Designing a minibinder against a LAGLIDADG homing endonuclease domain protein

The target surface covered by the binder spans strands, loops and short stretches of helix, mixing exposed aromatic rings with many arginines and lysines. It belongs to a homing endonuclease LAGLIDADG domain-containing protein from unclassified Candidatus Omnitrophota.

Target sequence: MKKALDLNREILNKLYWQDNLSLPKIARRYELDVSSVLKRMKKYNIARRNFSESSYVASDFKPKFNIKAVLNFEEEKLKIAGIMLYWAEGCKKVSGVDFVNSDPLMIKMFLEFLRRICGIDESRLRVYLYTHENSNIDNLKLFWSNVTDISLKQFIKPYIRRSNLNLSNRKMPHGLIHIRYYDKRLLETILNWVEEYISSLQNKIHGQVPKRSNGTDCVKTQRLAERQTVKAGEFRGALISG

The binder has 73 residues in three helices, and its second helix makes most of the initial contacts.

Starting design: MEELFEKVEDEIKAELSKAFDALDKNGNDKAAIREINRLKNLHDILQQAKVDLEEIGEEKFIEIMREVLREVQ

A model of the two together, with the target as the first chain:
């Protein structure tokens, strides 16, 4: 039976629009990649549920940040550090800023960038703790709240994993957190700054037309950070993941 | 409304757990990585809507929650 050949326009439209199945679930049913199902959506001219455009993330909302217009020398250095941290450790294919790390100093530096350069709204920051079930969740929340100066009310319900109980406590004594700021325009601003900086270096060295940089996928960065060992006072691979 | 929010968030986390389990078995599982990215984006949208509830109103928030749930299933 050729399930891929069975996924015609009428069936795909019914599954997606009438049965309300997601594209990944349709792909699994027909033993296809999601990209293959998406290509058929386009070929058959089947409108997607424009979720990101049908939600409040469309252009009707004002930006929830205020970029500092004039930077002194130290602020220029902080801006470069912040955008490079995001390029290395931030999620690029999401609807907002999402920076992931287990190192308190890297989290503090990224937050300093957001607060001093980007002019973010403190009340909109969220912390998402990712840890294992052997961890004392309340103590970890308190630790990160003190490190970040973010209220416990702004902590998202933690994700607790079961599969790496003994190793996780020793490798990441404070767990892994995401600093999230839900503003797509800020994410785009940060990524554009990365592109501009890389382009300026390429133009000076090679005289080439700038190319877009995708950086490391945050899923791979998060997984690598979880598996790496970092001792107090020693830094290896933890600053460069992916 | 709180009940629906928790249902949607729990569904996302259940699917994330499955995708992470697949990635744990095969570190180069590109389908699992794409699924994780998709689910993280859905979770971001859900949480962003909650942050913006006063601006968007309850009717829009419920609409967004139902749309996210549809994409998770």
């Amino acid at each position: 039976m050729k399930k891929a050949l069975d996924l015609n326009r009428e069936i795909l439209n019914k599954l997606y629009w009438q049965d309300n199945l997601s594209l990944p679930k349709i792909a699994r049913r027909y033993e296809l990649d999601v990209s293959s199902v998406l290509k058929r959506m386009k070929k058959y001219n089947i409108a997607r549920r424009n979720f990101s455009e049908s939600s409040y993330v469309a252009s009707d909302f004002k930006p929830k940040f205020n970029i500092k217009a004039v930077l002194n020398f130290e602020e220029e250095k902080l801006k470069i550090a912040g955008i490079m941290l995001y390029w290395a450790e931030g999620c690029k294919k999401v609807s907002g800023v999402d920076f992931v790390n287990s190192d308190p100093l890297m989290i503090k530096m990224f937050l300093e960038f957001l607060r001093r350069i980007c002019g973010i709204d403190e009340s909109r920051l969220r912390v998402y703790l990712y840890t294992h079930e052997n961890s004392n969740i309340d103590n970890l929340k308190l630790f990160w709240s003190n490190v970040t100066d973010i209220s416990l009310k702004q902590f998202i319900k933690p994700y607790i994993r079961r599969s790496n109980l003994n190793l996780s406590n020793r490798k990441m004594p404070h767990g892994l957190i995401h600093i999230r700021y839900y503003d797509k325009r800020l994410l785009e601003t940060i990524l554009n700054w990365v592109e501009e900086y890389i382009s300026s270096l390429q133009n000076k060295i090679h005289g080439q037309v700038p190319k877009r940089s995708n950086g490391t996928d945050c899923v791979k960065t998060q997984r690598l950070a979880e598996r790496q060992t970092v001792k107090a006072g020693e830094f290896r691979g933890a600053l460069i993941s992916g | 409304m709180e009940e629906l929010f928790e249902k949607v968030e729990d569904e996302i986390k259940a699917e994330l757990s499955k995708a992470f389990d697949a990635l744990d078995k095969n570190g180069n599982d590109k389908a699992a990585i794409r699924e994780i990215n998709r689910l993280k984006n859905l979770h971001d949208i859900l949480q962003q809507a909650k942050v913006d509830l006063e601006e968007i109103g309850e009717e829009k928030f419920i609409e967004i929650m139902r749309e996210v749930l549809r994409e998770v299933q």

All structures and binding outcomes here are computed, and none has been measured. Each mutant is made from, and compared with, the best design so far.

1. What happens when R34K, A49E and V51L enter the binder's second helix? The result is a predicted loss of binding. Positions 34 and 49 have no stable contacts beforehand, while V51 rests against target R124 and Y182. A larger leucine might crowd that spot, but the mutant cannot be placed reliably, and no single mutation can be blamed.

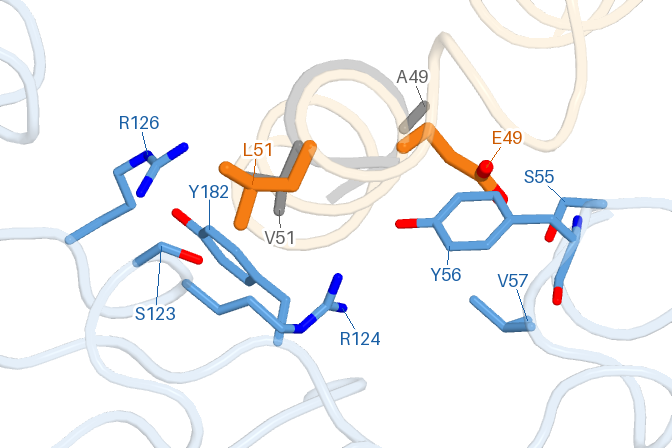
V51L and A49E on the earlier pose near target Y56, R124 and Y182, with old side chains gray, new ones orange and target residues blue. The close-ups each come from a single predicted structure, whose polar contacts are dashed; the discussion ignores those that don't recur across predictions.

2. How do E35Q, D52E and E55R, in the same helix, affect the design? They are predicted to diminish binding. Binder E35 only grazes target P24, but D52 and E55 form salt bridges with target R124 and K64, respectively. Arginine at 55 could turn attraction into repulsion, although there is no dependable model of the new complex to confirm it.

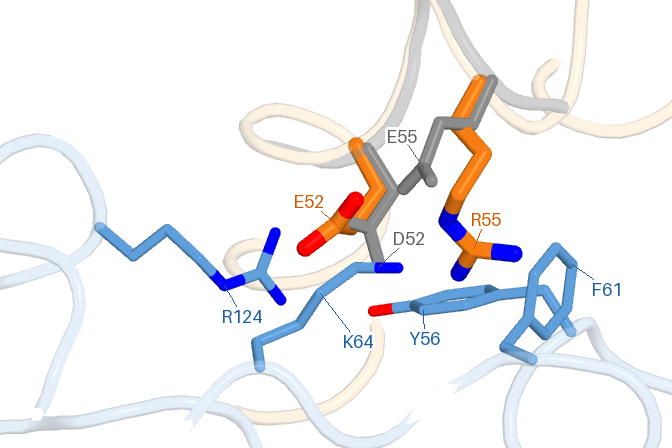
E55R and D52E on the earlier pose, beside target F61, K64 and R124.

3. What does D52Q do alone? It is predicted to be deleterious, and the binder's placement becomes uncertain. Glutamine is longer than aspartate and lacks the negative charge that pairs with target R124, which suggests that this salt bridge matters.

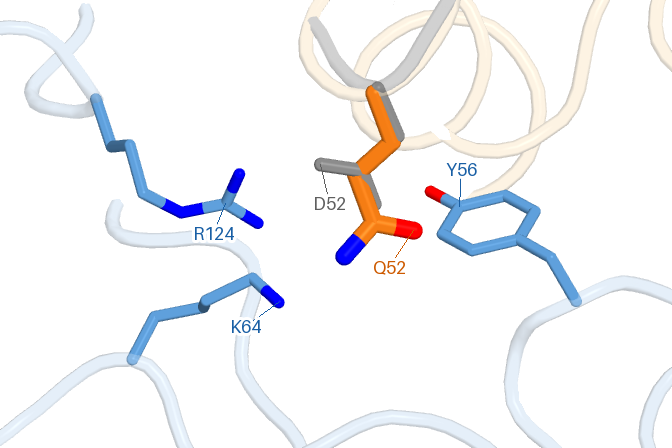
D52Q on the earlier pose, with target Y56, K64 and R124.

4. What follows from E67A in the third helix? A predicted loss follows, with no clear binding pose. Binder E67 lies against target F51 and hydrogen-bonds to target S54. Alanine cannot make that bond and may be too short to cover the ring.

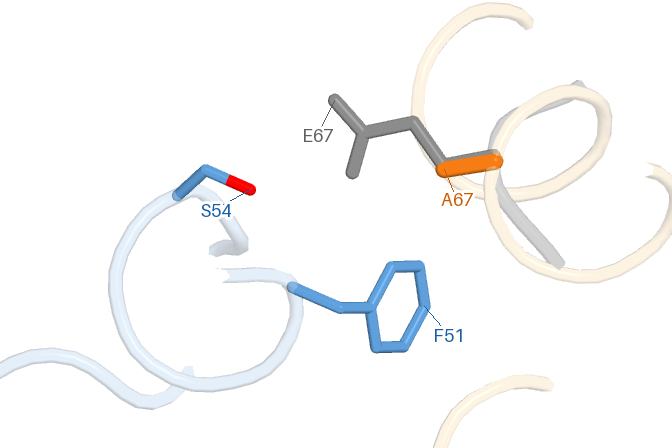
E67A on the earlier pose, next to target F51 and S54.

5. How does a mutant with Q48F, I64L and R70K fare? It is predicted to bind less well, and its pose is unresolved. In the third helix, I64 has no regular partner, and R70 touches target N20 and the similarly charged R49. In the second, Q48 hydrogen-bonds to the backbone of target Y182. A phenylalanine side chain cannot do so, which is one possible cost.

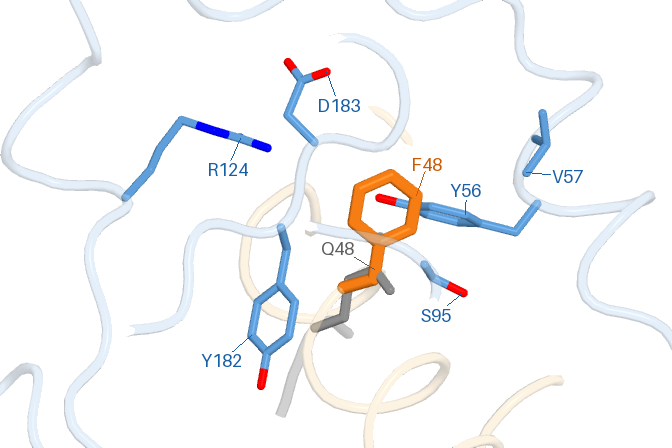
Q48F among target Y56, R124 and Y182.

6. What is the effect of N37Q, K60V and Q73L together? They bring a predicted loss, so the starting design stays. Binder N37 hydrogen-bonds to target D217 and touches V219, binder K60 skims target S54 and Y56, and the binder's terminal Q73 bonds to target S22 through its backbone. Lengthening residue 37 might misalign its amide, but the new contacts are too uncertain to tell.

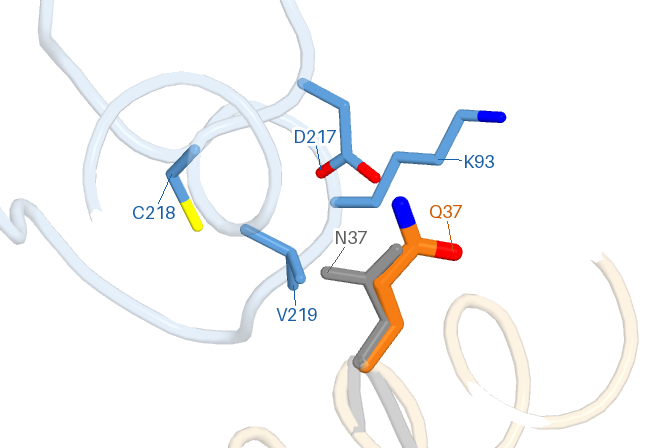
N37Q on the earlier pose, near target D217, C218 and V219.

7. What comes of combining R38K, Q47H and E67K? The combination is predicted to boost binding and becomes the best design so far. K38 sits more loosely against target P24 than arginine does, H47 keeps glutamine's contacts with target I156 and Y182, and K67 stays on target F51 without the bond to S54. Elsewhere, binder K13 gains contacts with target P158 and Y159, binder D21 pairs with target R161, and binder N37 releases target D217. The benefit may lie partly in these indirect adjustments.

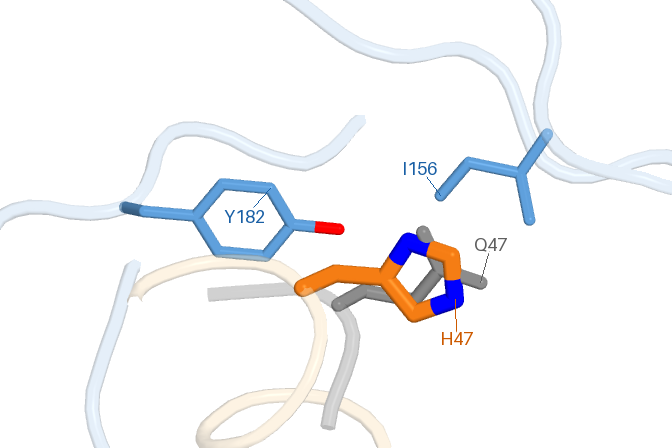
Q47H with target I156 and Y182.

8. How does this design respond to D44E, Q48E and D52H in the second helix? It suffers a large predicted loss and has no trustworthy pose. Beforehand, D44 brushes target R180 and its neighbors, Q48 lies on target Y182, and D52 pairs with target R124. Removing the charge at 52 plausibly contributes, as with D52Q, but the other mutations may also hurt.

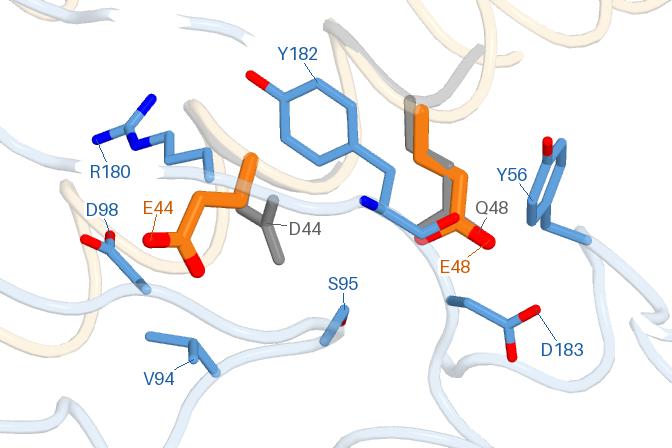
D44E and Q48E on the earlier pose, near target D98, R180 and Y182.

9. What about E15Q, I36L and K67Y, one in each helix? These are predicted to diminish binding sharply. Neutralizing E15 removes the charge behind its salt bridges to target K25 and R28, while the other mutations reshape side chains resting on target V219 and F51. With the new arrangement uncertain, their effects cannot be separated.

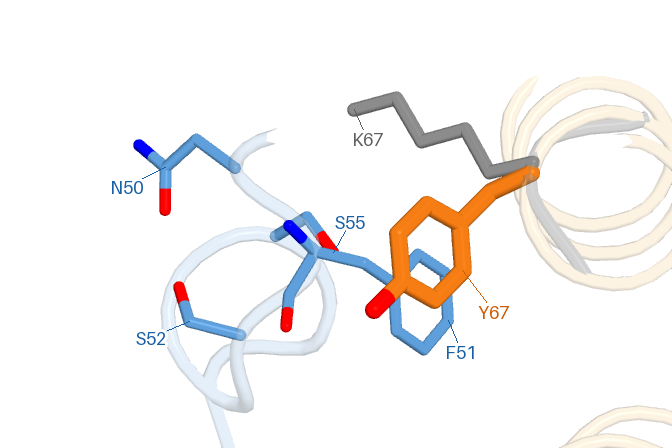
K67Y on the earlier pose, beside target N50, F51 and S55.

10. What if K67E restores the original glutamate? The reversal is predicted to be deleterious and leaves the pose in doubt. Lysine is therefore preferred alongside binder K38 and H47. Both lysine and glutamate touch target F51 in earlier models, so the contacts do not explain the preference.

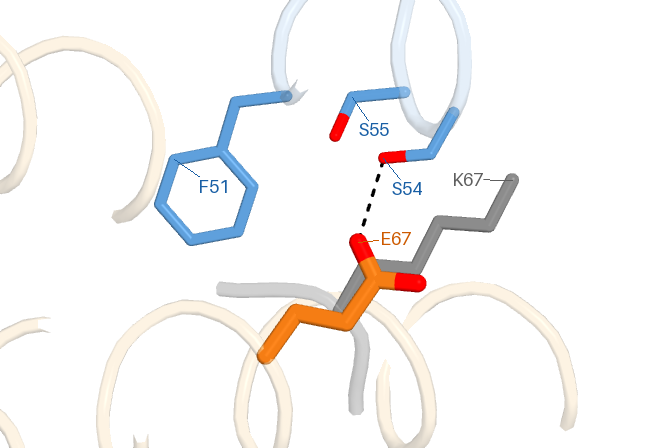
K67E with target F51, S54 and S55.

11. What does K13V do in the first helix? It gives a large predicted gain and is carried forward. Lysine hydrogen-bonds to the backbone of target K157 and P158 and touches Y159, whereas valine keeps only the tyrosine contact. The binder shifts, bringing its K40 against target C218 and giving up contacts from its D21, N41 and L42. A compact nonpolar side chain may suit the ring better, since it avoids the cost of partly burying a charge.

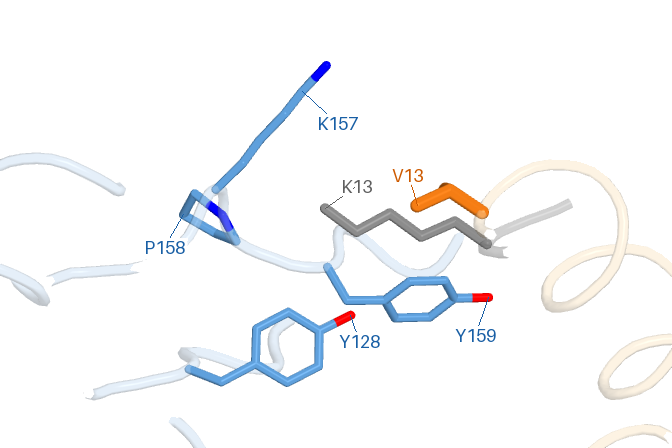
K13V beside target K157, P158 and Y159.

12. How does K40L in the second helix turn out? It is predicted to be strongly deleterious. K40 lies against target C218 and hydrogen-bonds to Q222, but leucine hardly reaches C218 and cannot make the bond. Binder H43 also loses its hydrogen bond to target R180, although the backbone of binder V51 gains one to target R124. Lysine's reach and charged tip appear useful here.

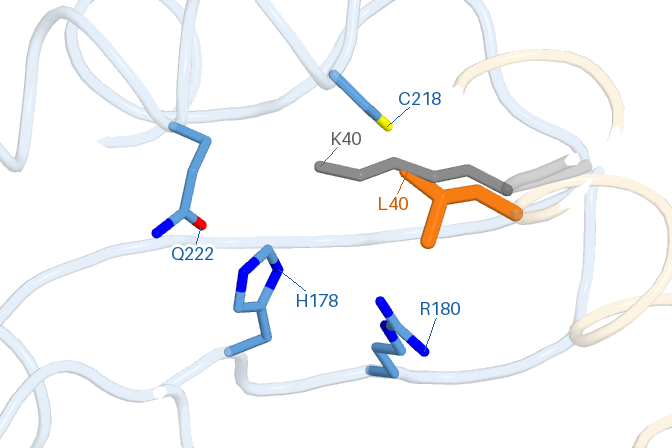
K40L among target R180, C218 and Q222.

13. What happens with I36W, one helical turn away? This mutation is predicted to be beneficial and joins the best design so far. Isoleucine touches target V219, while tryptophan spreads across C218, V219 and Q222. Salt bridges also appear from binder D24 to target R223 and from binder K40 to target D98, and binder F20 meets target R161. The broad ring probably covers this target helix more fully.

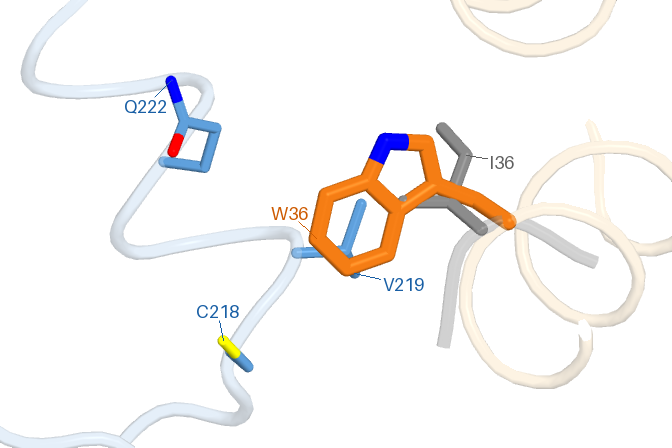
I36W against target C218, V219 and Q222.

14. How do L16V, F20S and L23K in the first helix change the prediction? They produce a predicted loss. V16 sits closer on target Y159, but S20 retains only Y159 from phenylalanine's contacts with target Y130, Y159, R161 and Q222. Position 23 trades a backbone bond to target R223 for a positive charge near target R161. The pose moves, and binder W36 leaves target C218 and V219. Lost packing and repulsion are both plausible causes.

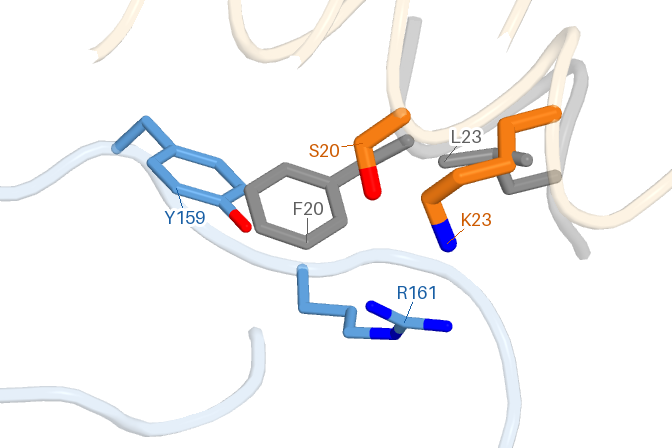
F20S and L23K near target Y159 and R161, with the old binder laid onto the new pose.

15. What does V51T, which swaps a methyl for a hydroxyl, do in the second helix? It is predicted to diminish binding. Threonine keeps valine's contacts with target R124 and R126 and adds a hydrogen bond to R126, but loses Y182. The new bond apparently does not repay the lost nonpolar contact and the cost of taking a hydroxyl out of water.

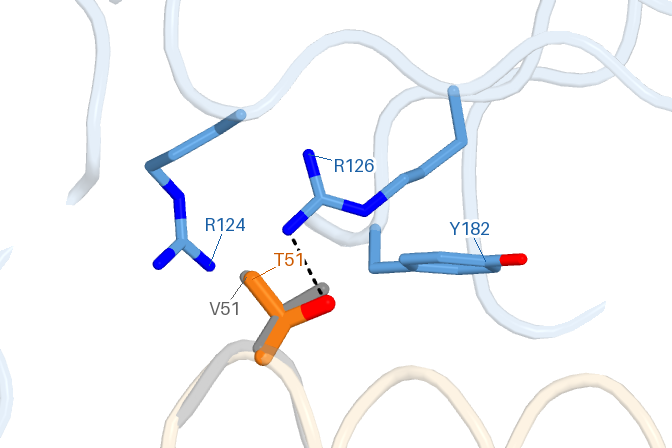
V51T with target R124, R126 and Y182.

16. What results from I45E, D52Y and K67Y? The mutant shows a predicted loss. Position 45 stays marginal, and by now neither residue at 67 holds a lasting contact. Y52 touches target K64 and Y182 and bonds to the latter's backbone, but forfeits the salt bridge to target R124. That trade may be costly, as may a shift that disturbs contacts of binder F20, D24 and W36.

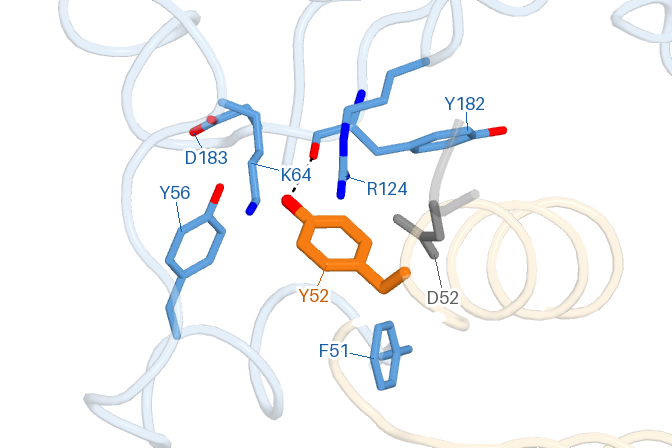
D52Y among target K64, R124 and Y182.

17. Where do L23K, H43I and D52E lead? They lead to a large predicted loss. K23 sits near the positive target R227, and I43 touches target I156 in place of histidine's packing with Y128 and bond to R180. The binder moves, losing contacts from its V13, F20 and D24. E52 still pairs with target R124, so suspicion leans toward the other two mutations, though none is isolated.

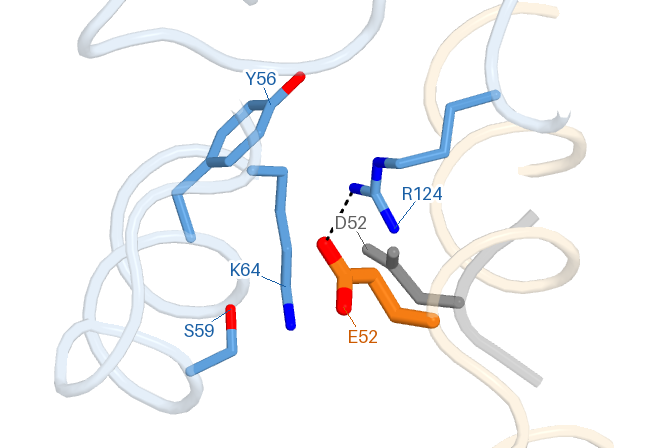
D52E beside target Y56, K64 and R124.

The best design overall is mutant 13, carrying K13V, I36W, R38K, Q47H and E67K. It has a confidently modelled interface and a large predicted gain over the start.

Final design: MEELFEKVEDEIVAELSKAFDALDKNGNDKAAIREWNKLKNLHDILHQAKVDLEEIGEEKFIEIMRKVLREVQ

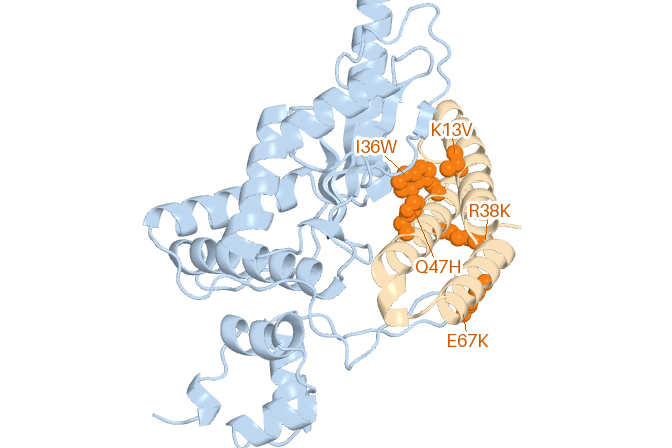
The final complex, with the target pale blue, the binder pale orange and side chains that differ from the start as orange spheres.

For this target, the predictions favor a binder that grips through its first two helices. They favor nonpolar side chains on the target's aromatic rings and helical patch: a compact V13 on target Y159, a broad W36 across target C218, V219 and Q222, and V51 against target Y182. Rings at binder F20, H43 and H47 also carry the interface, though they are tested only in combinations.

Around that packing, the predictions favor complementary charges: binder K40 near target D98, binder D52 at target R124 and, less directly supported, binder D24 and E55 facing the target's basic residues. Lysine is preferred to glutamate at binder position 67, for no evident structural reason. They disfavor leucine at 40, a polar threonine at 51 and loss of the acid at 52, and they suggest caution about shrinking residue 20 or placing lysine at 23 beside the target's arginines.